User: How does this 66-residue minibinder sit on its target, a Streptosporangiales transcriptional regulator LmrA/YxaF-like C-terminal domain-containing protein?

Target: MDGCPVTTTALETVGRAPDIQQAVAQAFEHWRGLVSDRLRRAGIAEDDARDLACTVINTLEGAELAAQFSRTEKPLEIAGTHLARLINSYR

Starting binder: MSEKKRKELLAEFKREFAELNARAEAGEFFENDYEDGERFVRIHKEHRKIIDKLLRAEAEALAEEE

Co-folded model of the target and the binder:
Amino acid sequence: MDGCPVTTTALETVGRAPDIQQAVAQAFEHWRGLVSDRLRRAGIAEDDARDLACTVINTLEGAELAAQFSRTEKPLEIAGTHLARLINSYR
Amino acid sequence: MSEKKRKELLAEFKREFAELNARAEAGEFFENDYEDGERFVRIHKEHRKIIDKLLRAEAEALAEEE
Repeated sequence: MDGCPVTTTALETVGRAPDIQQAVAQAFEHWRGLVSDRLRRAGIAEDDARDLACTVINTLEGAELAAQFSRTEKPLEIAGTHLARLINSYR
Repeated sequence: MSEKKRKELLAEFKREFAELNARAEAGEFFENDYEDGERFVRIHKEHRKIIDKLLRAEAEALAEEE
């Protein structure tokens, strides 16, 4: 399993039923694959696309948590802006 | 939580997630995502809604057993 090792959702499933935890982990791996595939179609090399997809997902998980605690969308807006800049640096 | 209830929750989760992913693969959310991190934010929020629904339903089912 080449999943992102740390996500907000992975932390939320600690102590739950193993099949629930596994289903969520598999969903995250599929979602990361979709992001990676889109980045590769944009011309980003496979290894970079894989690592960048992991970075995108982990950053958005952290921003989602911060947005919930602060009760504002600001952390997600900041993440979106800077992820776009990061992704463009690979082109 | 009963085995039957848990399997029902998982089946619903997998169906909803597959539907969202099919929309994403058809290009609904990804047309310009590599150039616009804000589109990744929107798509990520849709995935979170489905995951949160599963986790909430599990918590509710566990509470009903007490």

Model: Its first helix runs along target D19, I20, A27 and L34, its loop passes target R38 and R91, and its second helix covers target F28, W31 and L60, beside acidic E12 and E61. All structures and outcomes here are computed, not measured. Each mutant alters the template, the best binder so far, and the contact partners named are the target's.

User: Helix residue A24 grazes target L34, and loop residue D36 grazes A84. How do you rate A24V with D36F?

Model: Neutral, most likely, so the template stays. V24 meets L34 and F36 reaches R38, A42 and I87, but binder E35 loses its salt bridge to R91, perhaps offsetting that.

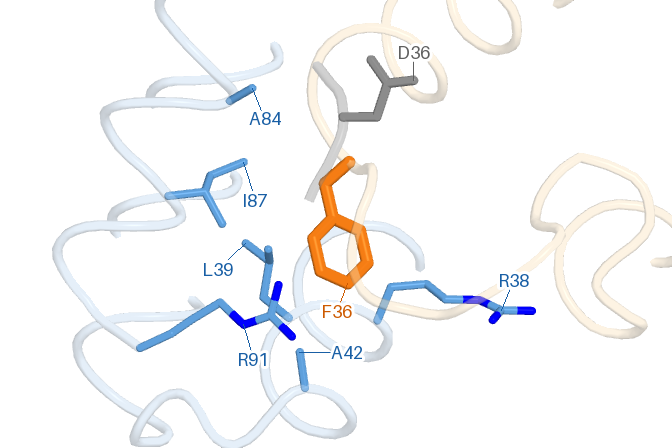
D36F is shown near target R38, A42 and I87, with the old side chain gray, the new orange and target residues blue. Only one of the repeated predictions is pictured each time, with dashes for its possible hydrogen bonds; some don't hold up in repeat predictions, and the text doesn't count them.

User: In the second helix, I43 touches target W31 and L55 touches R16. Where does I43Y with L55Y land relative to the template?

Model: Above it in predicted binding, so both are kept. Y43 spans W31 and L34, and Y55 reaches V24. The larger rings may cover more nonpolar surface.

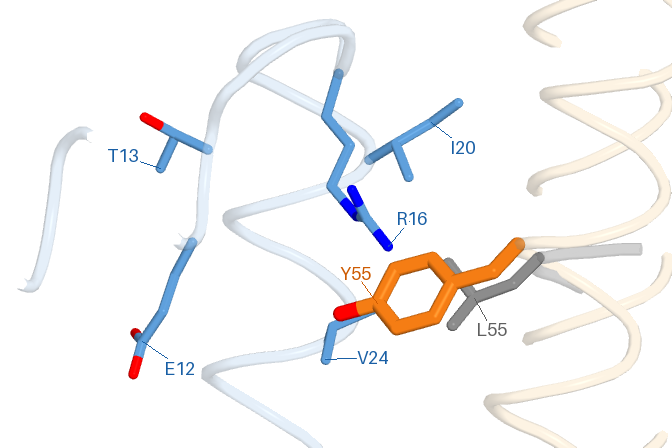
L55Y is shown near target R16 and V24.

User: L10K changes a first-helix contact with target D19 and I20, while Y43I and Y55L undo those tyrosines. True or false: together they change binding very little.

Model: False; predicted binding deteriorates sharply. No reliable pose emerges, so contacts cannot explain it.

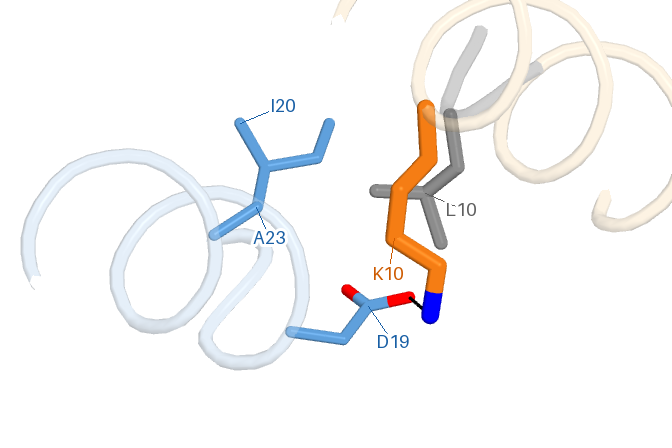
L10K is shown near target D19 and I20.

User: On the helices, F17 touches target A27 and H30, F40 sits among residues including W31, V35 and V56, and I51 meets V24 and F28. Does the F17M, F40L, I51V mutant bind less well?

Model: No, it is predicted to bind far better and becomes the template. M17 keeps A27, L40 keeps V56, and V51 only brushes V24. Binder H44 gains a hydrogen bond to E61, so less bulk may let the helix seat better.

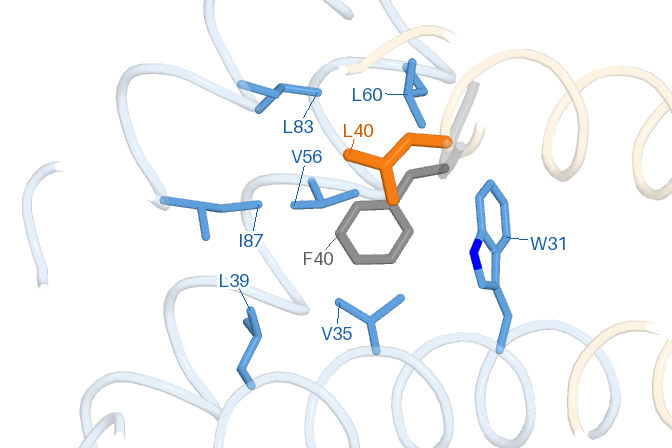
F40L is shown near target W31, V56 and L60.

User: First-helix R6 and L10 both touch target D19 and I20, with R6 salt-bridging D19. Does R6S with L10R favour or disfavour binding?

Model: Neither, as modelled, and the template stays. S6 hydrogen-bonds to D19 while R10 takes over the salt bridge, probably an even trade.

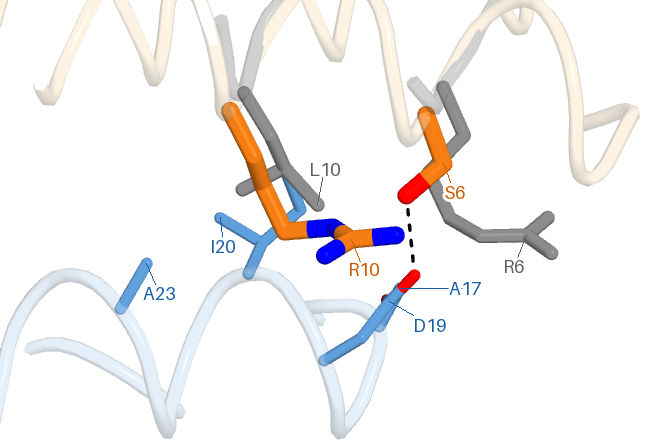
L10R and R6S are shown near target D19 and I20.

User: Loop residue D33 has no stable partner; second-helix H47 touches target A27, F28 and W31 and hydrogen-bonds to A27's backbone. Does D33S with H47N raise, lower or preserve binding?

Model: It lowers predicted binding greatly. S33 stays unengaged, N47 hardly reaches those partners, and binder H44 loses its E61 bond. Asparagine may be too small to replace the ring.

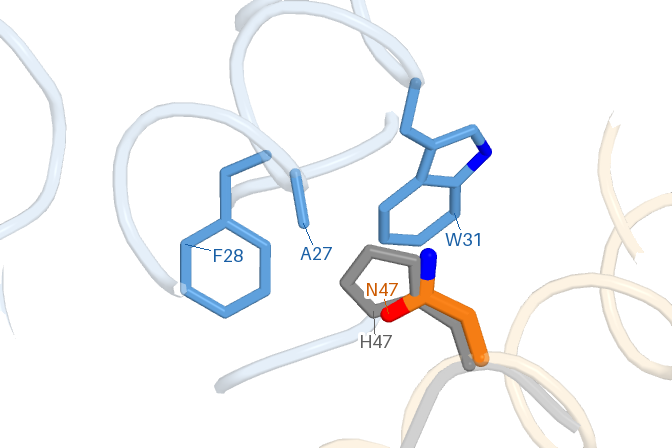
H47N is shown near target A27, F28 and W31.

User: L10 rests on target D19 and I20, loop G27 skims R38, and second-helix R48 pairs with E61. Rate L10W, G27D and R48A together.

Model: Very harmful, most likely. W10 trades I20 for A23, D27 still only skims R38, and A48 loses the salt bridge, plausibly part of the cost.

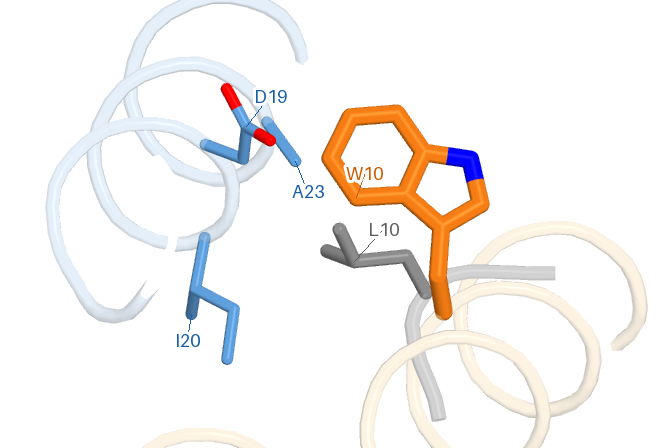
L10W is shown near target D19, I20 and A23.

User: Loop F30 lies on target L34, V35 and R38; second-helix H44 touches W31 and L60 and hydrogen-bonds to E61 and E64. Where does F30P with H44N land?

Model: Far below the template in the predictions. P30 disengages, and N44 keeps W31 and L60 but neither glutamate. Lost packing and lost hydrogen bonds could both matter.

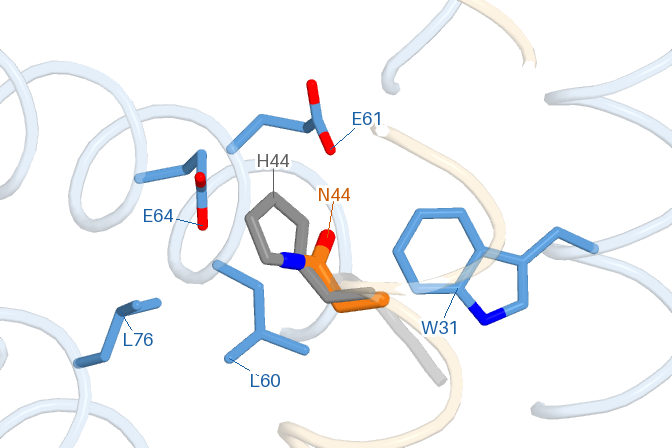
H44N is shown near target W31, E61 and E64.

User: Along the second helix, G37 grazes target G80 and A84, L54 touches I20, and Y55 meets T13, R16 and V24. True or false: G37Q, L54W and Y55W together change binding very little.

Model: False; computed binding falls steeply. The placement is too uncertain to read contacts, though crowding by three larger residues is possible.

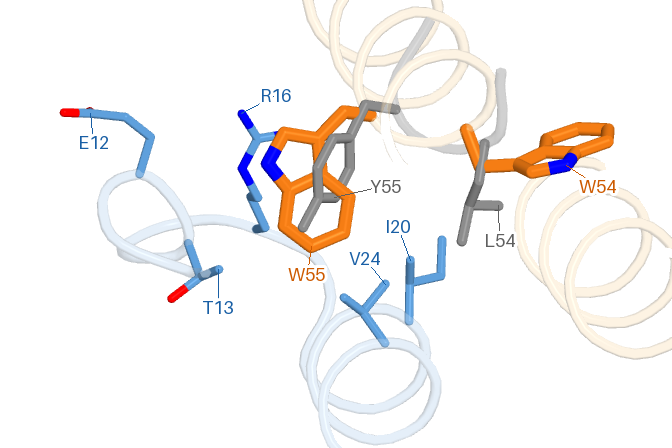
Y55W and L54W are shown near target R16, I20 and V24.

User: In the loop, D33 is unengaged and Y34 touches target A42, I87, N88 and R91; helical V51 brushes V24. Does the D33I, Y34D, V51I mutant bind less well?

Model: No, it is expected to bind better and becomes the template. I33 meets I87, D34 salt-bridges R91, and I51 regains V24 and F28. Both charge pairing and added nonpolar contact may contribute.

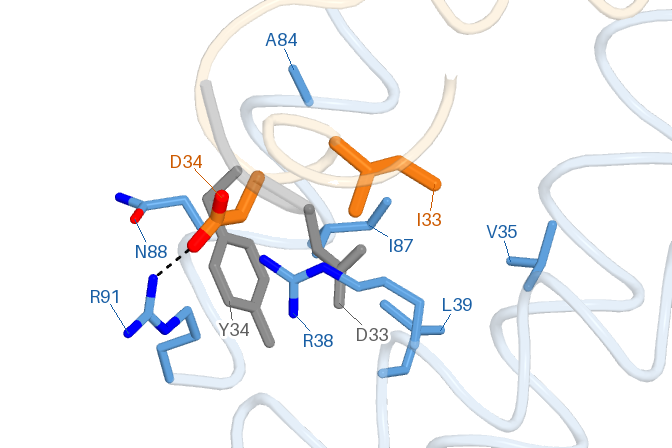
Y34D and D33I are shown near target I87 and R91.

User: D36 grazes target A84, and Y55 lies against R16 and V24. Does D36T with Y55E favour or disfavour binding?

Model: It strongly disfavours predicted binding. T36 still grazes A84, while E55 salt-bridges R16 but leaves V24. An ion pair may be poor compensation for the ring's packing.

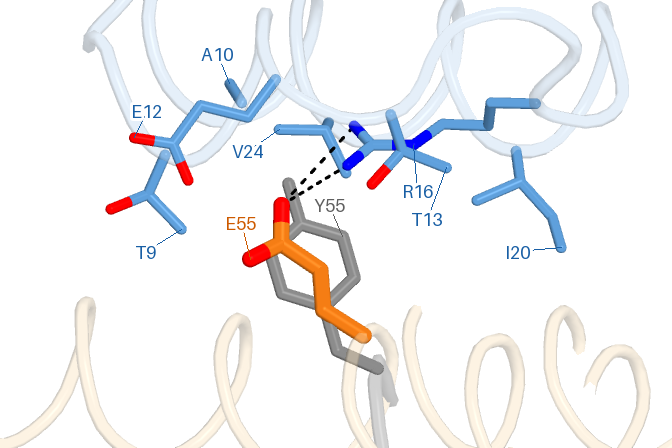
Y55E is shown near target R16 and V24.

User: First-helix N21 touches target H30 and L34, loop E31 salt-bridges R38 and R41, and I33 meets I87. Do N21H, E31Q and I33M together raise, lower or preserve binding?

Model: They lower it, as modelled. H21 keeps only H30, M33 shifts to V35, R38 and L39, and neutral Q31 loses both salt bridges, a likely cost.

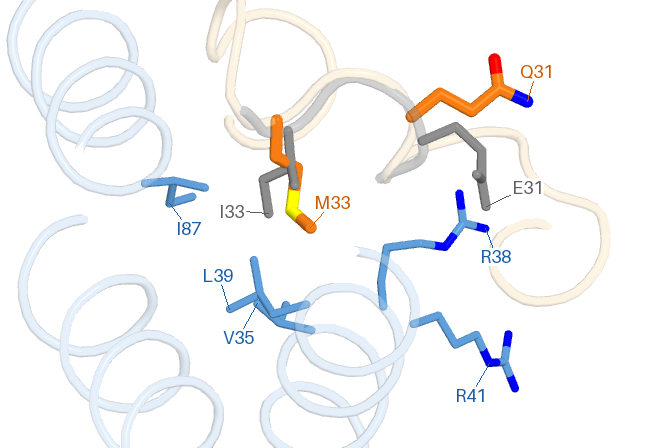
I33M and E31Q are shown near target R38, R41 and I87.

User: Loop E35 skims target A84, while Y55 covers R16 and V24. Rate E35V with Y55L.

Model: Very harmful, the predictions suggest. V35 has no lasting contact, L55 only brushes its neighbours, and binder E31 loses its R38 salt bridge. Leucine may lack tyrosine's reach.

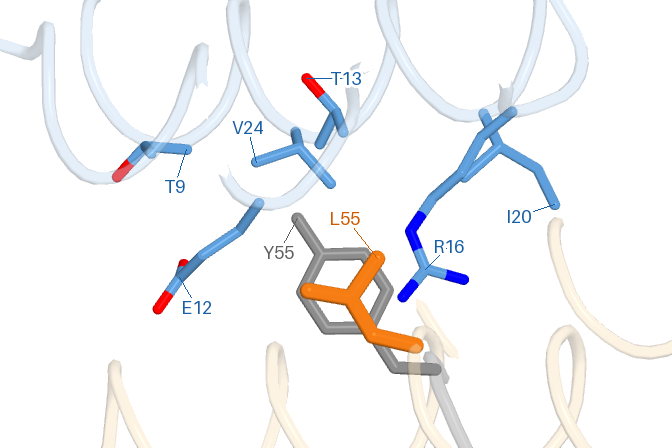
Y55L is shown near target R16, I20 and V24.

User: First-helix E25 touches target L34, D34 pairs with R91, and L54 meets I20. Where does the E25W, D34S, L54I mutant land?

Model: Far below the template in computed binding. W25 adds D37, I54 keeps I20, and S34 replaces the salt bridge with a hydrogen bond. Binder F30 and E31 lose their backbone bonds to R38, suggesting a displaced loop.

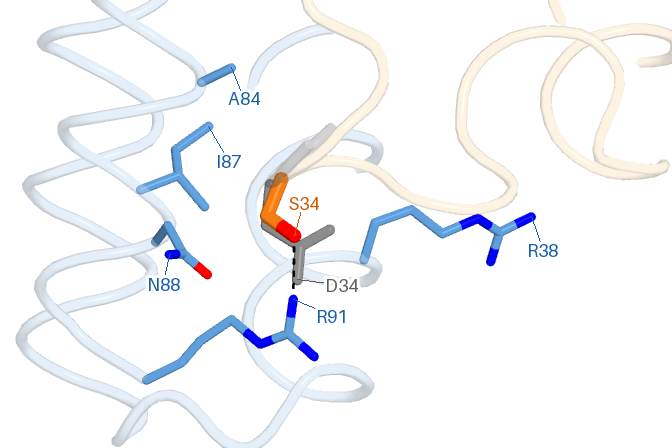
D34S is shown near target I87, N88 and R91.

User: D36 skims target A84, Y43 rests on W31, and L54 on I20. True or false: D36A, Y43L and L54K together change binding very little.

Model: False; predicted binding deteriorates greatly. A36 is unengaged, while L43 and K54 keep the old partners. Charge beside nonpolar I20 may hurt, as may binder F30 losing W31 and L34.

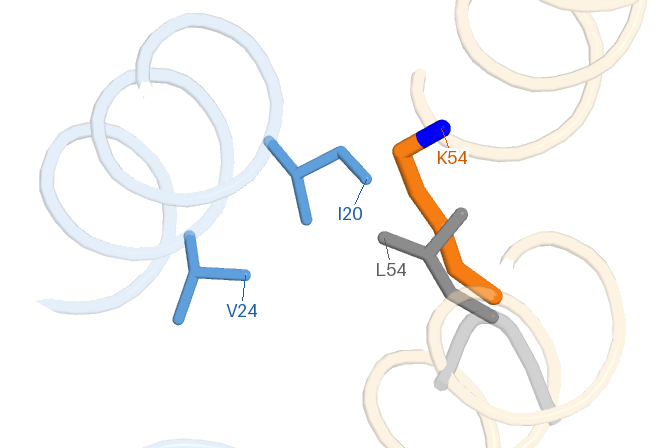
L54K is shown near target I20 and V24.

User: First-helix F13 covers target A23, V24 and A27; F30 touches W31, L34, V35 and R38; R48 pairs with E12 and E61. Does the F13W, F30I, R48S mutant bind less well?

Model: Yes, far less well, by prediction. W13 keeps the same partners, but I30 loses W31 and V35, and S48 forms neither salt bridge. Those losses probably share the blame.

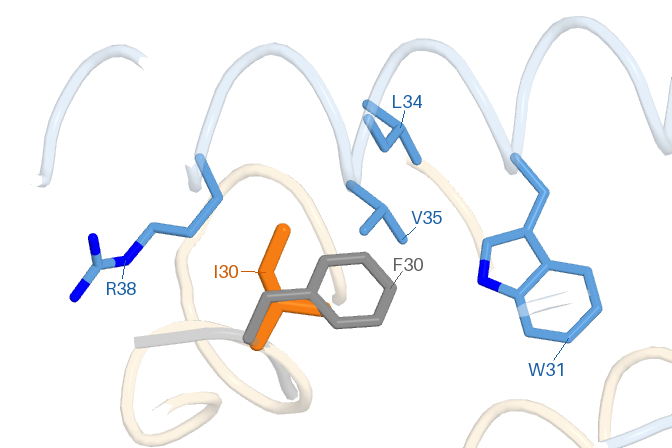
F30I is shown near target W31, V35 and R38.

User: E31 pairs with target R38 and R41, L40 touches V56, L60 and L83, and Y43 meets W31. Do E31M, L40M and Y43F together favour or disfavour binding?

Model: They disfavour modelled binding. F43 keeps W31, M40 trades L60 for A84 and I87, and M31 disengages, again suggesting that the arginines prefer an acid.

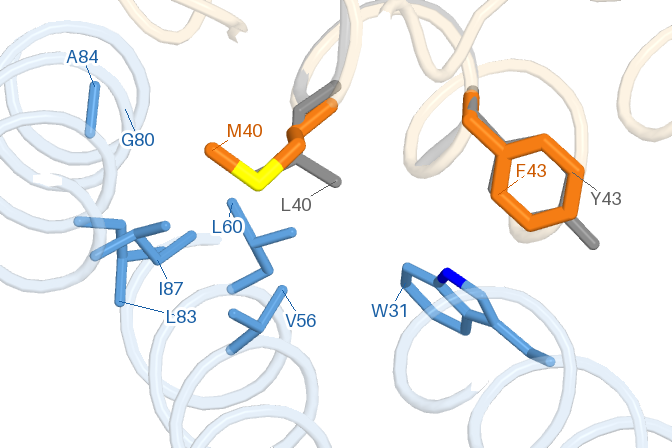
L40M and Y43F are shown near target W31, V56 and L83.

User: Terminal M1 grazes target I20, F30 spans W31, L34, V35 and R38, and H44 hydrogen-bonds to E61 and E64. Do M1H, F30Y and H44F together raise, lower or preserve binding?

Model: They lower predicted binding sharply. H1 is unengaged, and Y30 hydrogen-bonds to W31 but leaves L34. F44 keeps the packing yet cannot hydrogen-bond to the glutamates, a plausible penalty.

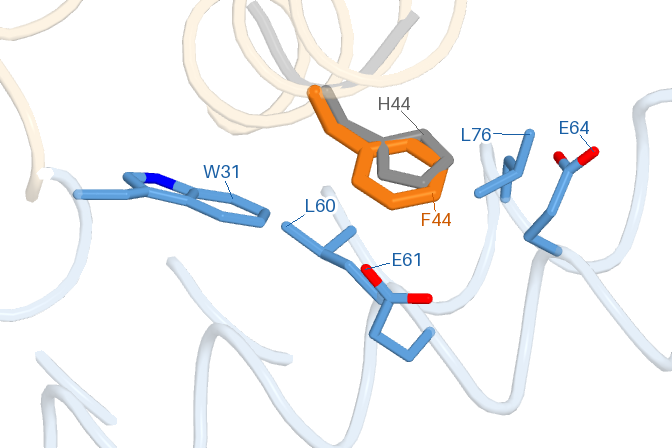
H44F is shown near target W31, E61 and E64.

User: Which design is best overall?

Model: The template carrying F17M, D33I, Y34D, F40L, I43Y and L55Y, which has a confidently modelled interface and is predicted to bind far better than the start.

Its sequence: MSEKKRKELLAEFKREMAELNARAEAGEFFENIDEDGERLVRYHKEHRKIIDKLYRAEAEALAEEE

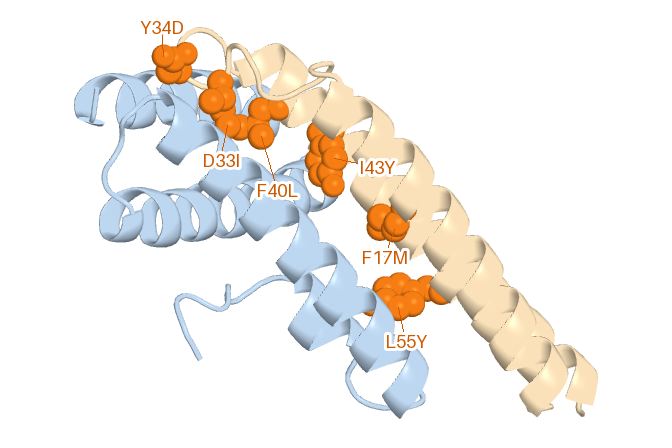
The whole complex shows the target pale blue, the binder pale orange and side chains differing from the start as orange spheres.

User: What does this target want from a binder?

Model: The mutations come in groups, so individual roles are inferred. The predictions favour nonpolar packing: binder F30 and Y43 around target W31, a medium-sized L40 against V56 and L60, and I51, L54 and Y55 over the patch formed by I20, V24 and F28.

They also favour histidines that both pack and hydrogen-bond, binder H44 with target E61 and E64, and H47 with A27's backbone. Charges should be complementary: binder E31 facing target R38 and R41, D34 facing R91, R48 facing E12 and E61, and an arginine at position 6 or 10 facing D19.

The predictions argue against replacing those histidines or F30, stripping those charges, or swapping Y55 for leucine or glutamate. Extra bulk is no guarantee either, since the largest predicted gain comes with smaller side chains.